Engineer: The target is Cx9C motif-containing protein 4, and the binder is a nanobody.

Target sequence: MPQKDPCQKQACEIQKCLQANNYLESKCQAVIQELRKCCARYPKGRSLVCSGFEKEEEEKLAMKSGSK

Starting nanobody: QVQLVESGGGLVQAGDSLRLSCAASGRTSIIKAMAWFRQAPGKEREFVAAIKLRGGSTYYADSVRGRFTISKDNAKNTVNLRMNSLKSEDTAIYYCAAARSSLSQLFYMEFGYDYWGQGTQVTVSS

Co-folded model of the target and the binder:
């Protein structure tokens, strides 16, 4: 099993939720938050799954702050 | 239904370059991202690279960063993997995969992909 990500289970639950809800992300926010909670328990760089939140946050900050 | 067809695999020498292509057909409008995974003999299948089809954001495994480049051709629903500076450790079956989600948290894991190609062999000899 390729089970080296500490938050893999939470990511798997997101995929299951998307499959059950026709890939409507708005219906899966609770499970997405569970992944975010898991990622908060680990230092940066420990989890590839969690790096998606880091990239997402960087993109949001770049659009929102004075970077344009 | 979505079908994925890989091409471009082969036998090359260490240090060579190779370009893989993956063409998607069928209900391609539901695909939000495409990726490459690889599986070496006796090892688990591992993430190589992914690209969002809208916006073109790219994601790479550390083992290939700087050597491999994923790109897309939106007109043909095709993604390419240009592999430079190949090493014997890159020997594997390379699989194309497609996701119906654009959540990048899922891009690194096999279960985030809904459609898979048959794989193409890349062999790097010294």
């Amino acid at each position: 099993m390729p089970q080296k990500d500490p938050c893999q289970k939470q990511a798997c639950e997101i995929q299951k939720c998307l499959q059950a809800n026709n890939y409507l992300e708005s219906k899966c926010q609770a499970v997405i938050q569970e992944l975010r909670k898991c990622c908060a328990r680990y230092p940066k760089g420990r989890s590839l799954v969690c790096s998606g939140f880091e990239k997402e946050e960087e993109e949001k900050l770049a659009m929102k702050s004075g970077s344009k | 239904q979505v079908q994925l067809v890989e091409s471009g695999g082969g036998l090359v020498q260490a240090g060579d370059s190779l370009r893989l292509s993956c063409a998607a057909s069928g209900r391609t409008s539901i695909i939000k991202a495409m990726a490459w995974f690889r599986q070496a003999p006796g090892k688990e299948r591992e993430f190589v690279a992914a690209i969002k089809l809208r916006g073109g954001s790219t994601y790479y495994a550390d083992s290939v960063r700087g050597r491999f480049t994923i790109s897309k051709d939106n007109a043909k629903n095709t993604v390419n993997l240009r592999m430079n500076s190949l090493k014997s450790e890159d020997t594997a079956i390379y699989y194309c995969a497609a996701a119906r989600s654009s959540l990048s948290q899922l891009f690194y894991m096999e279960f985030g992909y809904d459609y898979w190609g048959q794989g193409t062999q890349v062999t790097v000899s010294s």

Where is the site?

Analyst: It is mostly helical, including target residues from Gln8 to Glu25 and from Leu48 to Lys60. The nanobody, numbered sequentially rather than by an antibody scheme, engages it mainly through its CDR3 loop. All structures and binding outcomes here are computed predictions, not measurements.

Engineer: What does G112K do? Gly112, in CDR3, only grazes target Gln15.

Analyst: Predicted binding is sharply reduced. Lysine also just brushes Gln15, while contacts shift elsewhere: binder Lys52 gains a salt bridge to target Glu56, but binder Met109 and Phe111 lose target Asp5 and Gln8, respectively. A side chain here may distort the loop.

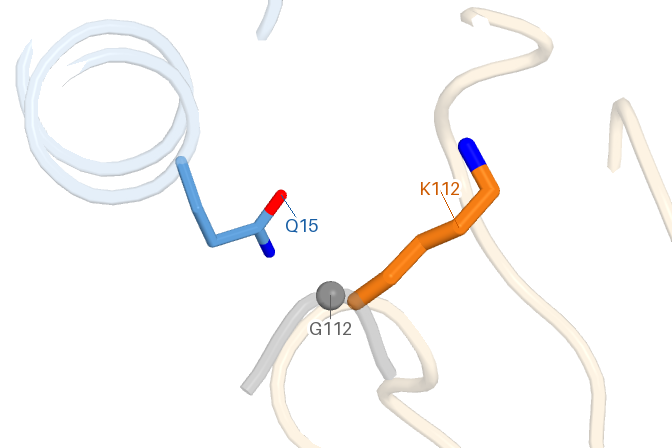
G112K near target Gln15, with the old residue gray, the new one orange and target residues blue. Dashes in these pictures mark polar contacts in a single prediction; some don't hold up in repeat predictions, and the text doesn't count them.

Engineer: And L106F? Leu106, in CDR3, rests against target Ala11, Ile14 and Gln15.

Analyst: This mutant underperforms the starting design in silico. Phenylalanine keeps those partners and adds Leu18. Other contacts appear too, but binder Gln105 leaves target Gly52 and binder Asp114 sits less snugly against target Tyr23. The larger ring may displace its neighbours.

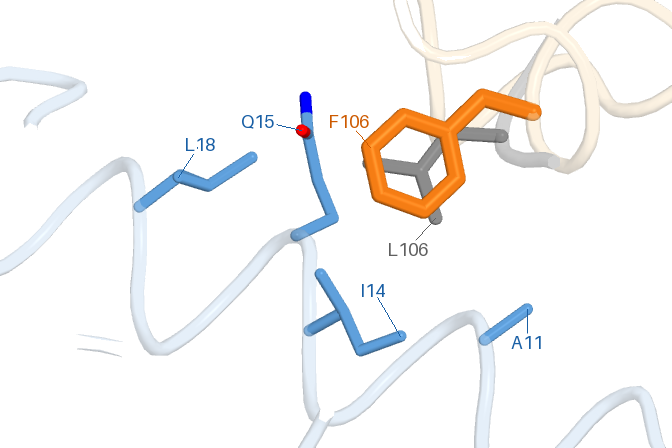
L106F with target Ala11, Ile14, Gln15 and Leu18.

Engineer: Leu103, in CDR3, lies against target Glu25. How does L103H fare?

Analyst: It is predicted to be harmful. Histidine still meets Glu25 but forms no hydrogen bond with it, so the polar ring may give up water without compensation.

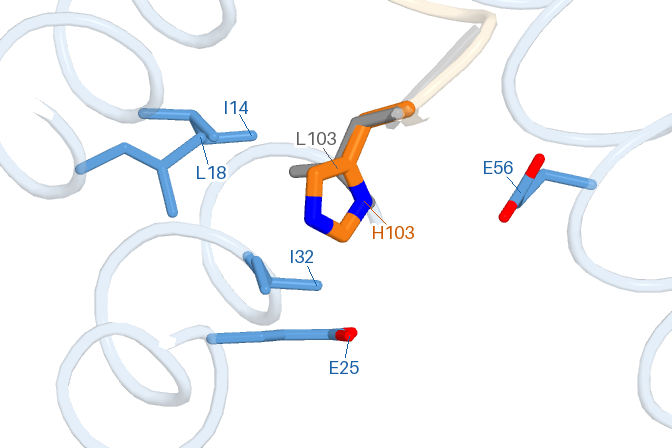
L103H with target Ile14, Leu18, Glu25, Ile32 and Glu56.

Engineer: What about S102L next door, where serine skims target Glu25?

Analyst: Predicted binding is essentially unchanged. Leucine makes the same marginal contact, suggesting this side chain contributes little. The starting design remains the incumbent.

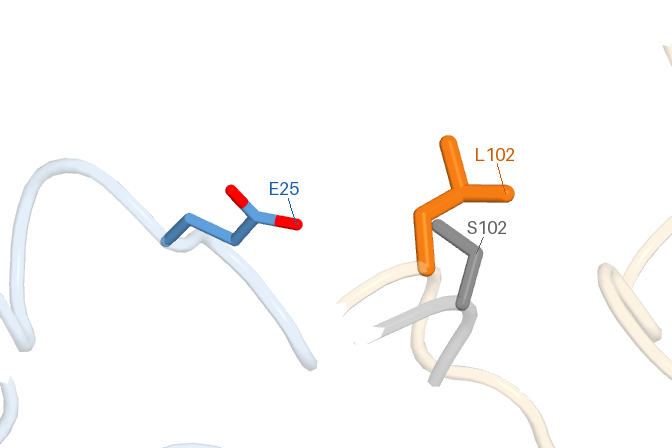
S102L beside target Glu25.

Engineer: G112L replaces the binder glycine at the edge of target Gln15. What happens?

Analyst: Predicted binding is greatly reduced. The nanobody cannot be placed reliably, so there are no contacts to interpret. Since lysine also does badly, the loop may need glycine's small size or unusual backbone angles.

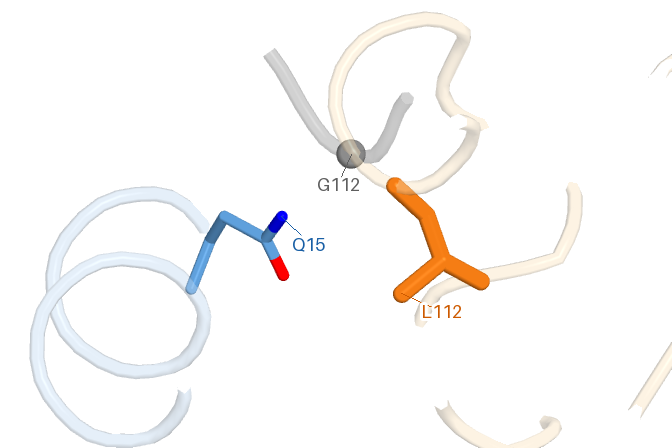
G112L with target Gln15.

Engineer: Gln105, in CDR3, touches target Leu35, Val49, Gly52 and Phe53. What comes of Q105L?

Analyst: Predicted binding is improved, and this mutant becomes the incumbent. Leucine keeps Leu35, Val49 and Phe53 and reaches target Ala11 and Ile14, the latter no longer held by binder Leu106. Target Glu56 gains a salt bridge with binder Lys52 and a contact with binder Leu103. The hydrophobic pocket probably suits a hydrocarbon better than a polar amide.

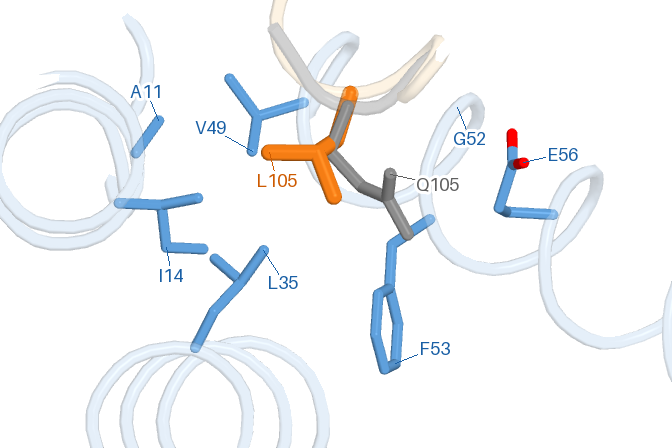
Q105L among target Ala11, Ile14, Leu35, Val49 and Phe53.

Engineer: How about M109S? Met109, in CDR3, lies across target Asp5, Gln8 and Val49.

Analyst: It underperforms the incumbent by a wide margin in silico. Serine hydrogen-bonds to Gln8 but gives up methionine's packing. Binder Leu105 also loses target Val49, and binder Phe111 stops resting on target Gln15. The hydrogen bond apparently cannot replace a long, space-filling side chain.

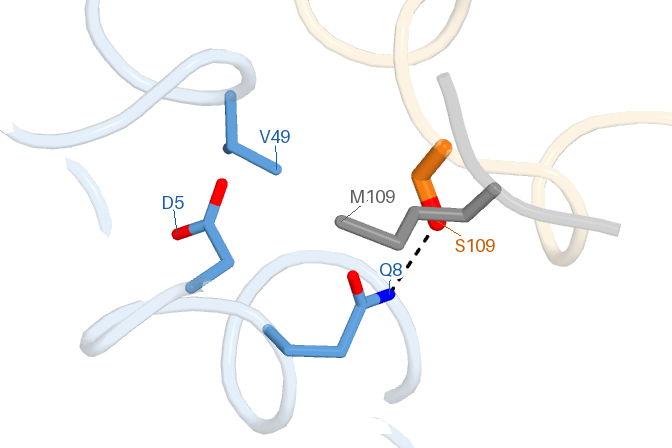
M109S with target Asp5, Gln8 and Val49.

Engineer: Tyr108, in CDR3, leans on target Leu48. What does Y108Q do?

Analyst: Predicted binding is reduced. Glutamine still reaches Leu48, while binder Leu103 loses target Glu56. A flexible amide may support the loop less well than a broad ring.

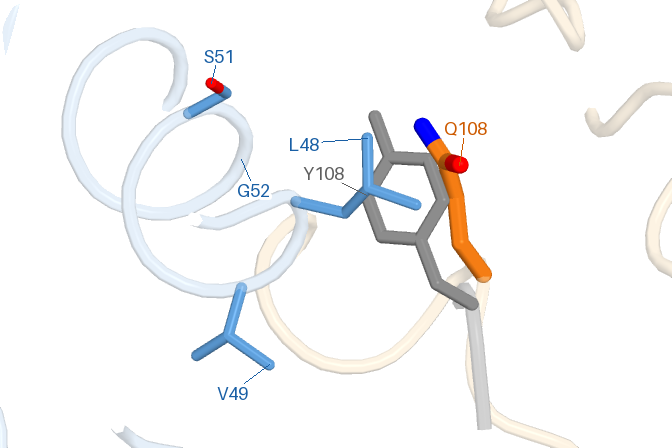
Y108Q with target Leu48, Val49, Ser51 and Gly52.

Engineer: Over in CDR2, Thr58 hardly reaches target Lys55. What about T58V?

Analyst: The substitution is predicted to be harmless but brings no gain, so it is not kept. Valine has a similar shape and the same faint contact, suggesting threonine's hydroxyl is dispensable.

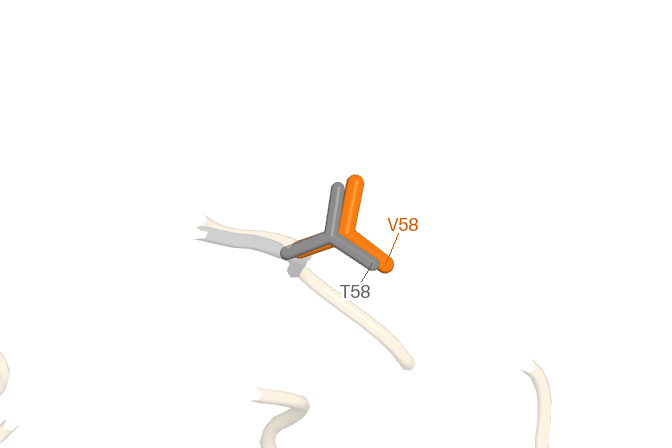
T58V, with no target residue near enough to draw.

Engineer: And L103N? In the incumbent, Leu103 touches target Glu25 and Glu56.

Analyst: This mutant outperforms the incumbent in silico, so L103N is carried forward with Q105L. Asparagine hydrogen-bonds to Glu25 and stays against Glu56. A compact donor probably suits these acidic neighbours better than leucine. Histidine, tried before Q105L, makes no such bond, so geometry seems to matter alongside polarity.

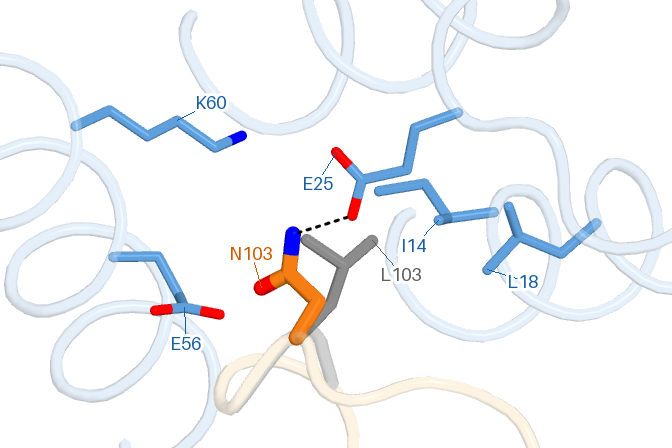
L103N with target Ile14, Leu18, Glu25, Glu56 and Lys60.

Engineer: What follows from Y108A, at the binder tyrosine resting on target Leu48?

Analyst: It is predicted to be very harmful. Alanine still touches Leu48, but binder Asn103 loses target Glu56, binder Leu105 loses target Ala11, and binder Ser104 loses its hydrogen bond to the backbone of target Gly52. Binder Tyr59 gains one to target Glu59. The ring at 108 may help position the rest of CDR3.

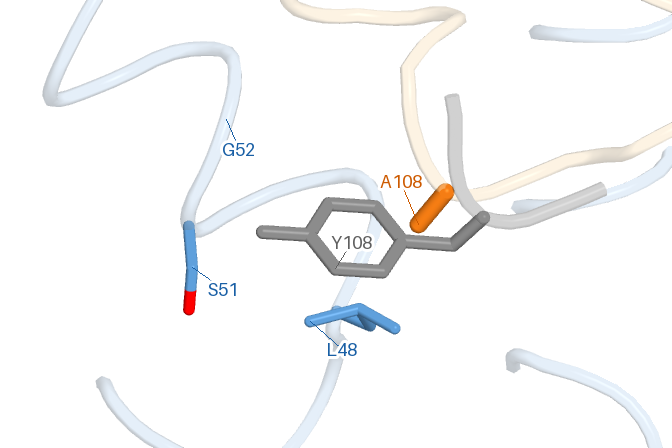
Y108A with target Leu48, Ser51 and Gly52.

Engineer: Binder Leu105 sits among target Ala11, Ile14, Leu35, Val49 and Phe53. How does L105F compare?

Analyst: Predicted binding is strongly reduced. Phenylalanine retains all those partners except Ala11. With leucine ahead of both glutamine and phenylalanine, the pocket appears to select for size and shape as well as hydrophobicity.

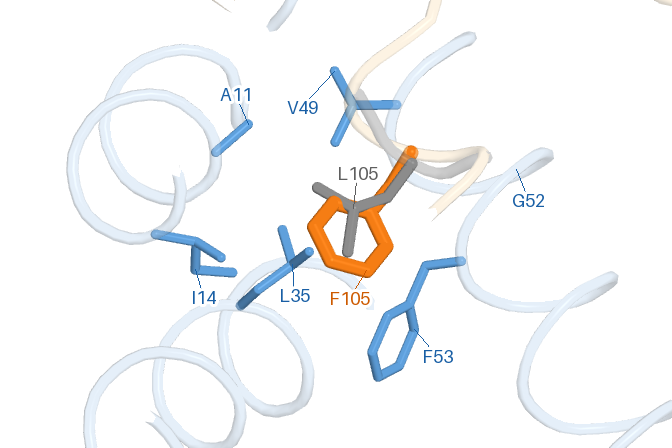
L105F among target Ala11, Ile14, Leu35, Val49 and Phe53.

Engineer: What about Y108H, which changes the binder ring lying against target Leu48?

Analyst: In silico, it underperforms badly. Histidine maintains the Leu48 contact, but binder Asp114 loses its hydrogen bond to target Gln15. A smaller, more polar ring seems unable to stand in for tyrosine.

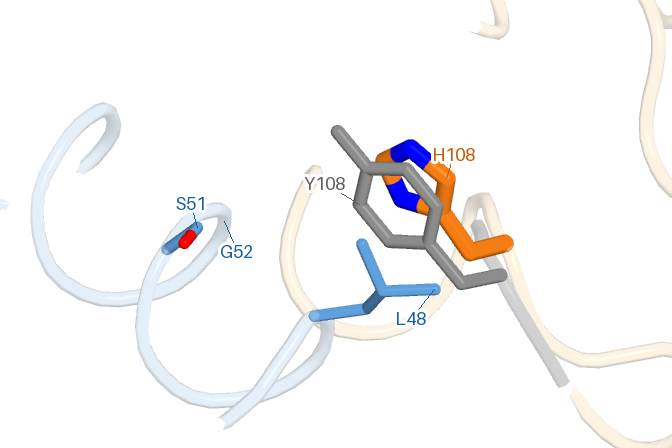
Y108H with target Leu48, Ser51 and Gly52.

Engineer: And T58S, at the CDR2 threonine that brushes target Lys55?

Analyst: Predicted binding is reduced. Serine has no consistent target contact, although binder Arg100 gains a hydrogen bond to target Asn22. The contacts do not explain the drop. Because valine is tolerated, a branched side chain may support the nanobody's local structure.

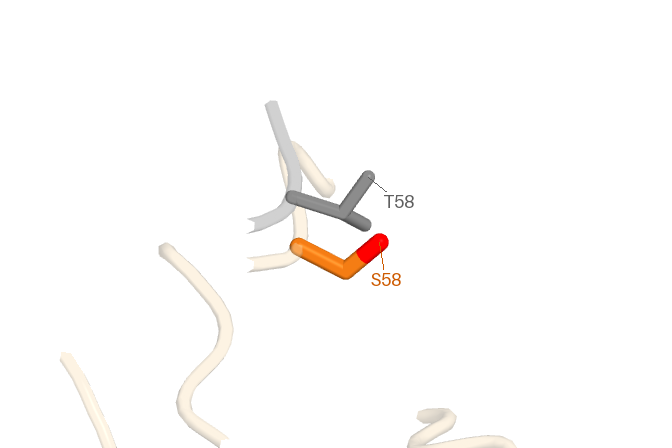
T58S, with no target residue within drawing range.

Engineer: Y108L puts leucine where the binder's tyrosine meets target Leu48. What is the result?

Analyst: The substitution is predicted to be highly harmful. Leucine also meets Leu48 and nothing else shifts, so the contacts offer no explanation. Across the variants here, tyrosine's particular size and polar tip may count for more than hydrophobicity alone.

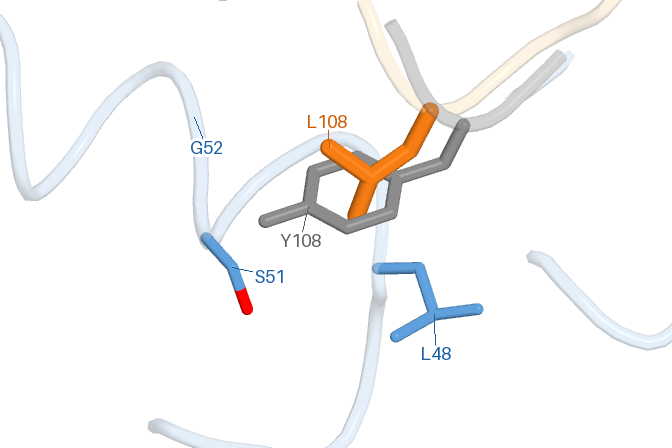
Y108L with target Leu48, Ser51 and Gly52.

Engineer: Binder Leu106 now contacts target Ala11 and Gln15. How does L106N do?

Analyst: It heavily underperforms the incumbent in silico. Asparagine hydrogen-bonds to Gln15 and the Ala11 backbone, but binder Phe111 and Asp114 lose their bonds to Gln15, and binder Leu105 loses Ala11. The amide may compete with an existing polar network while removing useful nonpolar surface.

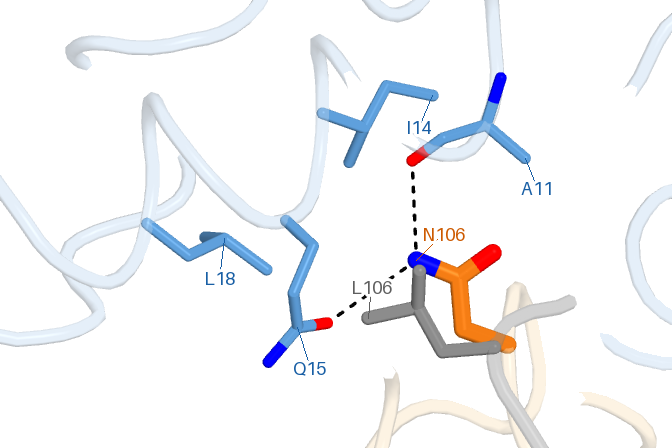
L106N with target Ala11, Ile14, Gln15 and Leu18.

Engineer: What about F111A? Phe111, in CDR3, covers target Gln8, Ala11, Cys12 and Gln15, and its backbone hydrogen-bonds to Gln15.

Analyst: Predicted binding is reduced. Alanine keeps only the backbone bond. Binder Met109 moves onto target Ala11 and Cys12, leaving Asp5, Gln8 and Val49. It seems to fill the ring's vacancy at the cost of its own contacts.

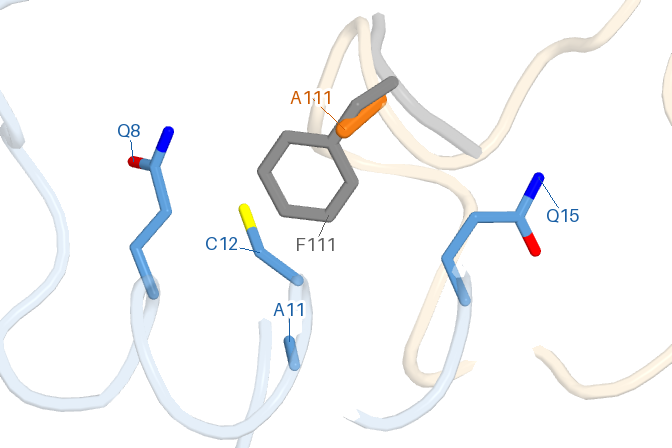
F111A with target Gln8, Ala11, Cys12 and Gln15.

Engineer: Which design is best overall?

Analyst: The L103N/Q105L mutant. Its predicted binding is greatly improved over the start, and its modelled interface is moderately confident.

Final nanobody: QVQLVESGGGLVQAGDSLRLSCAASGRTSIIKAMAWFRQAPGKEREFVAAIKLRGGSTYYADSVRGRFTISKDNAKNTVNLRMNSLKSEDTAIYYCAAARSSNSLLFYMEFGYDYWGQGTQVTVSS

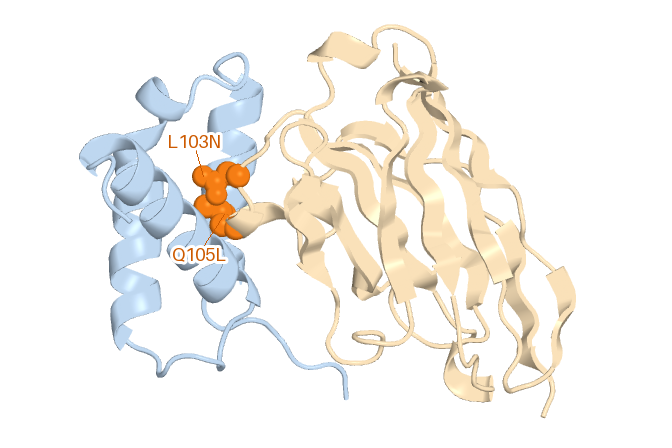
The final complex, with the target pale blue, the binder pale orange and the L103N/Q105L side chains as orange spheres.

Engineer: So what does this target want from a binder?

Analyst: The predictions favor a CDR3 with a closely fitted hydrophobic core. Binder Leu105 fills the pocket formed by target Ala11, Ile14, Leu35, Val49 and Phe53. Binder Leu106, Met109 and Phe111 cover the neighbouring surface, and binder Tyr108 rests on target Leu48.

Around that core, they favor well-placed polar groups, notably binder Asn103 facing target Glu25. The modelled interface also has binder Asp114 and the Phe111 backbone bonding to target Gln15, and binder Lys52 pairing with target Glu56 and Glu59.

On the binder, they favor keeping glycine at 112, tyrosine at 108 and threonine or valine at 58, while 102 accepts serine or leucine. They argue against phenylalanine at 105 or 106, histidine at 103, alanine at 111, and trading the nonpolar side chains at 106 or 109 for small polar ones, even when new hydrogen bonds form.